Designing a minibinder for the Tol-pal system-associated acyl-CoA thioesterase of Alphaproteobacteria

Target sequence: MLGRFDKSAEGTRHLFPLPVYWEDTDAGGIVYYANYLKFTERARTDMLRGLGINQQMMMEEEGANFVVRACEIEYLRPAKMEDELEIVTRVTDLRGASLRMAQNIYRGGDLLVETRVRVACLDAEGRPQRLSSAINDKFNAILGCSAVPNETVVGEE

Starting binder: SYAGMKLRMEDLGEGAAVVVLEAVAERHVDEFESDARRFAKEMAGALPEEVTAERTERPDGVTIRAIAVRERN

Every structure and binding outcome here is a computed prediction, with no experimental measurement behind it.

1. In the starting binder, the first incumbent, strand residues Gly4 and Leu7 form backbone hydrogen bonds with target Tyr75 and Ile73, while Glu10 salt-bridges to target Arg118. Does Gly4→Asp/Leu7→His/Glu10→Tyr improve recognition of the target? No, predicted recognition worsens sharply, and no reliable pose emerges. A more polar side chain against Ile73 or the lost charge pair could be responsible, but the mutations cannot be separated.

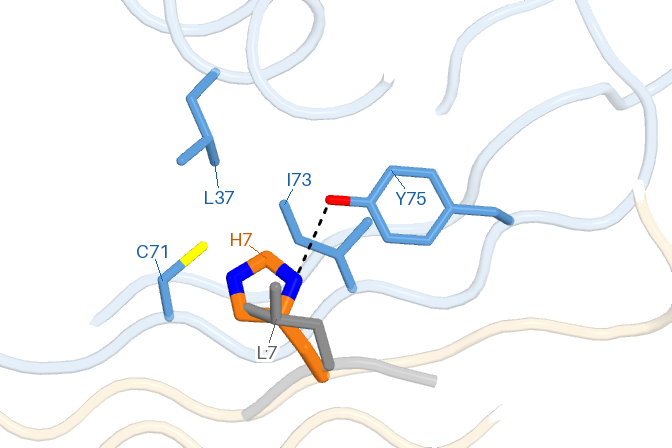
Leu7→His near target Leu37, Cys71, Ile73 and Tyr75, with the old side chain gray, the new one orange and target residues blue. Here and below, any dashes link polar atoms that lie close in one sampled model; some don't hold up in repeat predictions, and the text doesn't count them.

2. Binder Ala3 grazes target Tyr75 and Leu76, while Met9 and Asp11 pair backbones with target Cys71 and Arg69 and rest against them. Does Ala3→Gly/Met9→Glu/Asp11→Gln leave the target bound more firmly than the incumbent does? No, far less firmly by prediction. The binder cannot be placed with confidence, perhaps because a charge arrives beside the fairly nonpolar Cys71 while another disappears beside the positive Arg69.

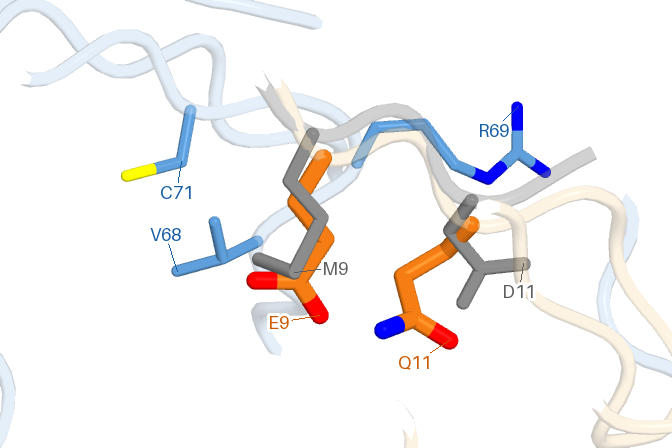
Met9→Glu/Asp11→Gln with target Val68, Arg69 and Cys71.

3. Binder Leu7 lies against target Ile73, Glu10 pairs with target Arg118, and helix residue Phe39 leans on target Tyr33. Would Leu7→Arg/Glu10→Ala/Phe39→Tyr hurt the binder's grip? Yes, it is expected to weaken binding greatly. No dependable complex results, though burying arginine against isoleucine is a plausible cost.

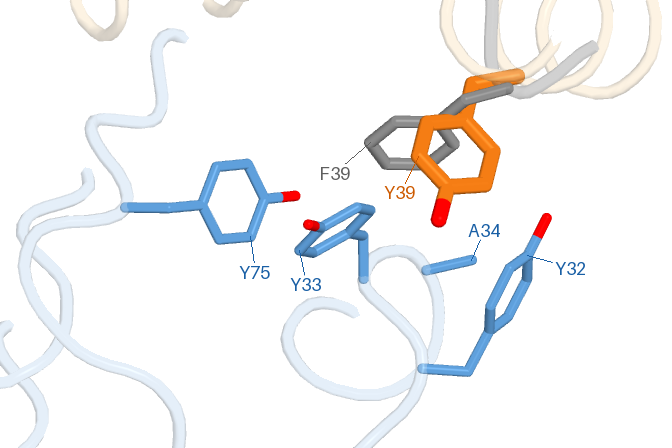
Phe39→Tyr, laid onto the earlier pose, with target Tyr32, Tyr33, Ala34 and Tyr75.

4. Along the binder's first strand, Leu7 meets target Ile73, Arg8 meets target Glu72, and Gly13 just reaches target Arg69. Does binding survive Leu7→Trp/Arg8→Ser/Gly13→Trp intact? No, predicted binding weakens severely, leaving no trustworthy pose. The tryptophans may be too bulky, and serine gives up a positive charge beside Glu72.

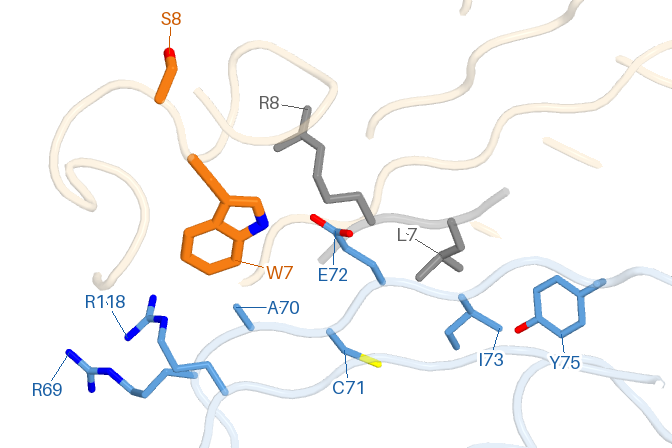
Leu7→Trp/Arg8→Ser, laid onto the earlier pose, near target Cys71, Glu72, Ile73 and Tyr75.

5. Binder Lys6 rests against target Glu74. Is Lys6→Arg an upgrade? No, the prediction makes it more of a sidegrade. Arginine keeps the contact and adds a salt bridge to Glu74, whose benefit may be offset by the cost of shedding water. Lys6 stays.

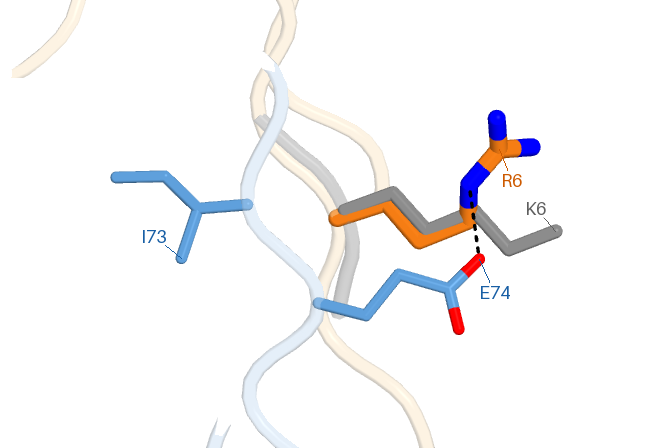
Lys6→Arg with target Ile73 and Glu74.

6. Ala36, in the binder's helix, makes no lasting contact with the target. Does Ala36→Leu confer improved recognition? Yes, predicted recognition improves, and this variant becomes the incumbent. Leucine has no consistent target partner either, so its contacts do not explain the gain. It may improve packing within the binder.

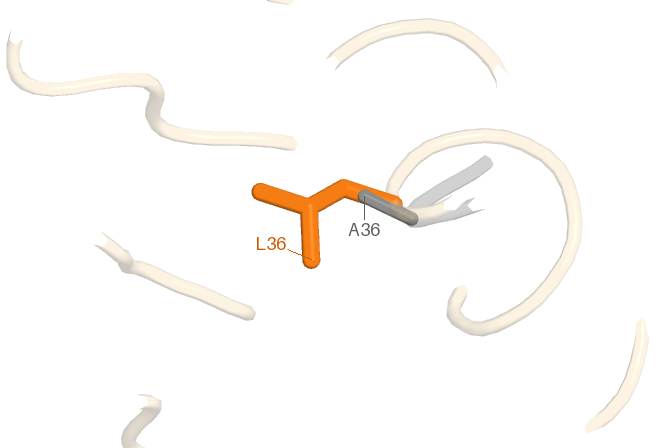
Ala36→Leu, with no target residue close enough to draw.

7. In the incumbent, Ala3 brushes target Tyr75 and Leu76, Gly4 bonds to the Tyr75 backbone, and Phe39 lies against target Tyr33 and Tyr75. Is the target held more firmly after Ala3→Leu/Gly4→Ala/Phe39→Trp? No, less firmly in the model. Trp39 adds contact with target Ala34, but Leu3 only skims Leu76 and Ala4 loses the backbone bond. Glycine's conformational freedom may help the strands pair, though this step does not isolate it.

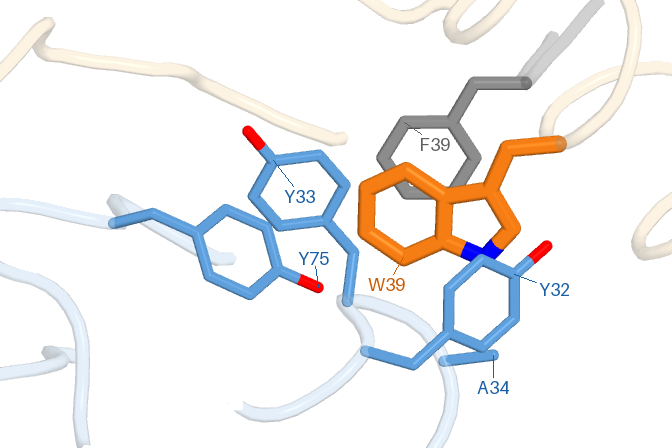
Phe39→Trp with target Tyr32, Tyr33, Ala34 and Tyr75.

8. The binder's helix residue Arg38 has no regular partner on the target. Would Arg38→Glu hurt the grip? No, binding is expected to hold steady. Glutamate also stays unengaged, which probably makes the charge reversal harmless. The incumbent keeps Arg38.

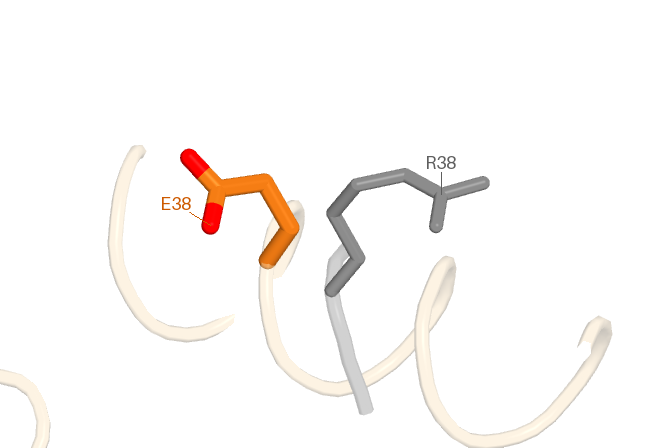
Arg38→Glu, with no target residue within drawing distance.

9. Binder Arg8 now salt-bridges to target Glu72, Glu10 lightly touches target Arg69, Ala70 and Arg118, and Phe39 meets target Tyr33 and Tyr75. Does binding survive Arg8→Glu/Glu10→Asp/Phe39→Tyr intact? No, computed binding is much weaker, with no credible pose. Repulsion between the new Glu8 and target Glu72 is one possible cause.

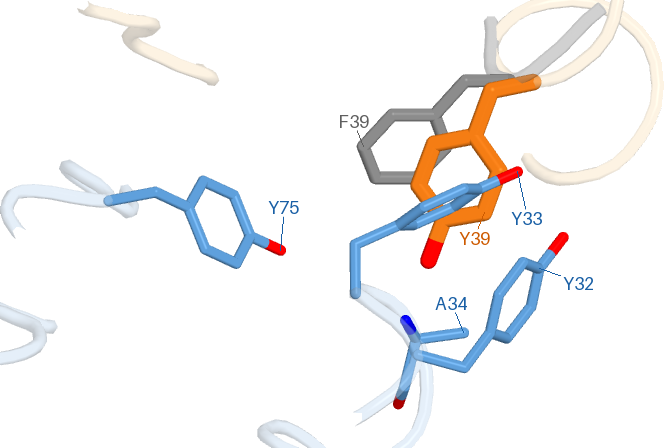
Phe39→Tyr, overlaid on the earlier pose, beside target Tyr32, Tyr33, Ala34 and Tyr75.

10. Binder Ala3 grazes target Tyr75 and Leu76, while Met5 and Leu7 both pack and pair backbones with their partners, target Tyr75 and Ile73 respectively. Is Ala3→Ser/Met5→Leu/Leu7→Ile an upgrade? No, it is a large predicted downgrade. Ser3 loses its faint contacts, but the backbone bonds persist, and binder Leu5, Ile7 and Met9 gain contact with target Tyr33, Tyr75 and Ala70 respectively. These contacts do not explain the loss.

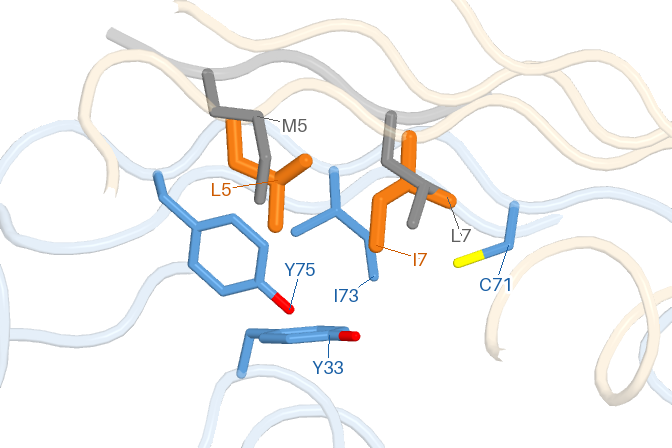
Met5→Leu/Leu7→Ile with target Tyr33, Cys71, Ile73 and Tyr75.

11. Glu14 sits in a binder loop without a stable target contact. Does Glu14→Asp improve recognition? No, predicted recognition is essentially unaffected. Aspartate keeps the charge and is equally uninvolved, so the interface probably changes little. Glu14 stays.

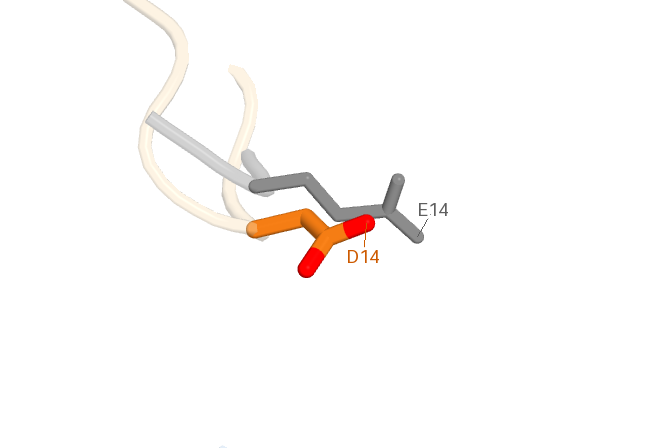
Glu14→Asp, with no target residue near enough to show.

12. Binder Gly4 bonds to the backbone of target Tyr75, while Lys6 and Arg8 lie against target Glu74 and Glu72. Does Gly4→Tyr/Lys6→Asn/Arg8→Asn leave the target bound more firmly? No, much less firmly according to the prediction. The pose changes: Tyr4 hydrogen-bonds to Glu72 and lies across target Glu72 to Glu74, Asn6 merely brushes target Cys71 and Glu72, and Asn8 skims target Arg69 and Ala70. The strand seems to have slipped, perhaps because glycine and the positive charges helped set its register.

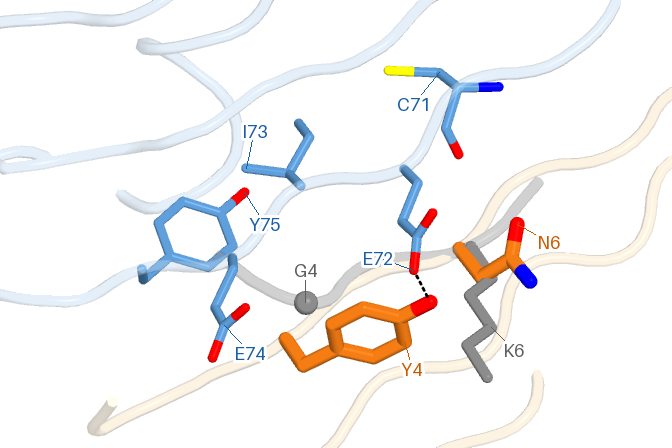
Gly4→Tyr/Lys6→Asn, with the old binder laid onto the new pose, beside target Cys71 to Tyr75.

13. Binder Arg8 rests on target Glu72 and forms a salt bridge with it. Would Arg8→Lys hurt the binder's grip? No, modelled binding holds about steady. Lysine keeps the packing without the bridge, suggesting that the bridge itself adds little. Arg8 is retained.

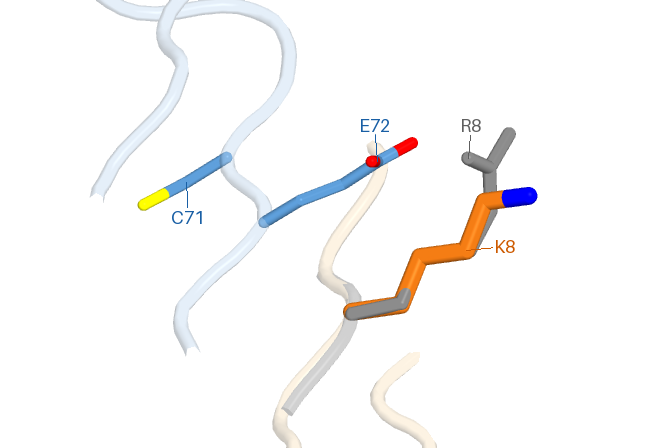
Arg8→Lys with target Cys71 and Glu72.

14. Binder Leu7 packs and pairs with target Ile73, Met9 bonds to the backbone of target Cys71, and Phe39 leans on target Tyr33 and Tyr75. Does binding survive Leu7→Phe/Met9→Val/Phe39→Met intact? Yes, and it is predicted to improve greatly, so all three mutations join the incumbent. In a shifted pose, Phe7 spans target Leu37, Ile73 and Tyr75, Val9 nestles against Cys71, and both keep their backbone bonds. Met39 only grazes target Tyr33 and Ala34. Elsewhere, binder Tyr2 gains a hydrogen bond to target Asp26 and contact with target Tyr32, and binder Leu21 reaches Tyr33. The new ring may fill a hydrophobic patch, and valine suits strands, but this step cannot divide the credit.

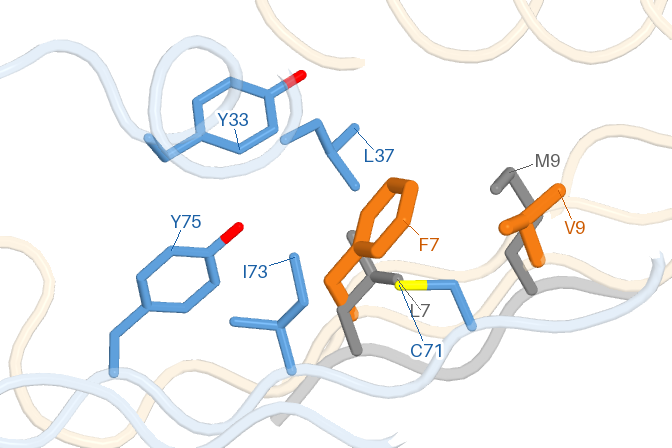
Leu7→Phe/Met9→Val with target Tyr33, Leu37, Cys71, Ile73 and Tyr75.

15. Binder Phe7 contacts target Leu37, Ile73 and Tyr75. Is Phe7→Ile an upgrade? No, it is a steep predicted downgrade. Isoleucine keeps the backbone bond and touches target Tyr33 and Tyr75, but no longer packs against Leu37 or Ile73. Binder Val9 also loses its packing with target Cys71, and Glu10 its salt bridge to target Arg118. This single mutation shows that Phe7 matters here, probably because its ring reaches farther than a short, branched side chain.

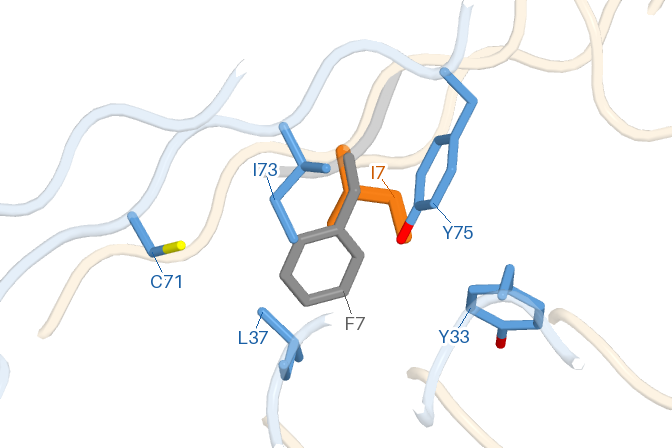
Phe7→Ile with target Tyr33, Leu37, Cys71, Ile73 and Tyr75.

16. Binder Lys6 meets target Glu74, Phe7 covers its hydrophobic patch, and helix residue Asp35 hydrogen-bonds to target Tyr32 and Tyr33. Does Lys6→Arg/Phe7→Ala/Asp35→Asn improve recognition? No, predicted recognition is far worse. Arg6 still meets Glu74, but Ala7 contacts only target Ile73, and Asn35 rests on Tyr33 without the hydrogen bonds. Binder Tyr2 trades target Asp26 and Tyr32 for Val31 and Tyr75, and Val9 stops packing against target Cys71. Since Lys6→Arg was neutral earlier, the lost ring and carboxylate are the likelier causes.

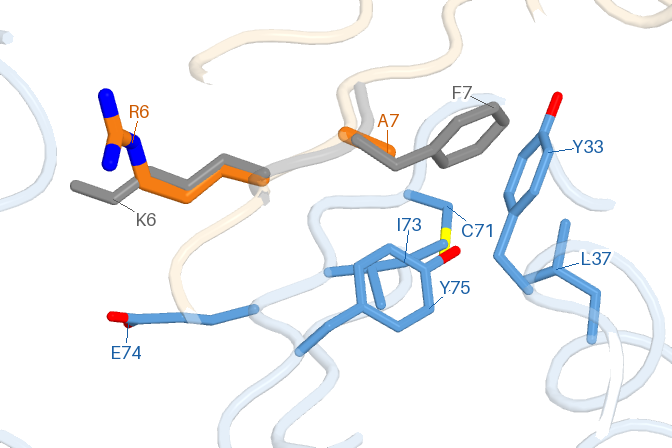
Lys6→Arg/Phe7→Ala near target Tyr33, Leu37, Ile73, Glu74 and Tyr75.

The best design comes from step 14, carries Leu7→Phe/Met9→Val/Ala36→Leu/Phe39→Met, and is predicted to bind far better than the start, with a confidently modelled interface.

Final binder: SYAGMKFRVEDLGEGAAVVVLEAVAERHVDEFESDLRRMAKEMAGALPEEVTAERTERPDGVTIRAIAVRERN

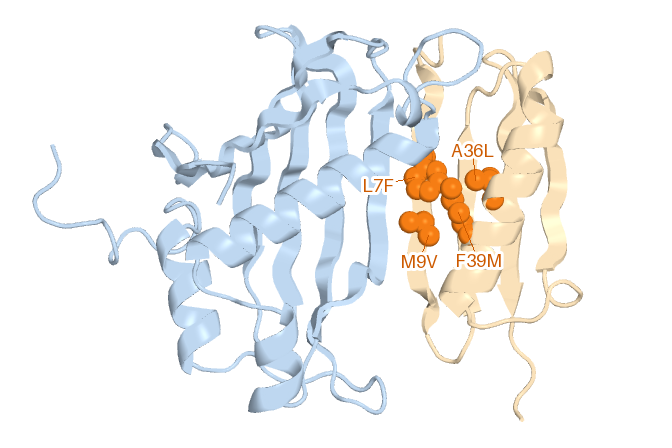
The whole final complex, with the target pale blue, the binder pale orange and side chains that differ from the start as orange spheres.

The predictions favor a binder strand that pairs with the target's strand from Arg69 to Tyr75, through the backbones of binder Gly4, Met5, Phe7, Val9 and Asp11. The clearest side-chain preference is phenylalanine at position 7, against target Leu37, Ile73 and Tyr75. Leucine at 36 helps on its own, while the nonpolar Val9 and Met39 are supported only together with Phe7.

Complementary charges flank this core. Binder positions 6 and 8 face target Glu74 and Glu72 and accept either lysine or arginine, while binder Glu10 and Asp11 pair with target Arg118 and Arg69. Binder Tyr2, Leu21, Glu31, Phe32 and Asp35 supply packing and hydrogen bonds around target Tyr32 and Tyr33.

The predictions disfavor isoleucine at position 7. On the weaker evidence of combined mutations, they also argue against tiny, polar or oversized residues there, replacing Gly4, removing the charge at Arg8 or Asp35, placing an acid at 8 or 9, and using tyrosine or tryptophan at 39.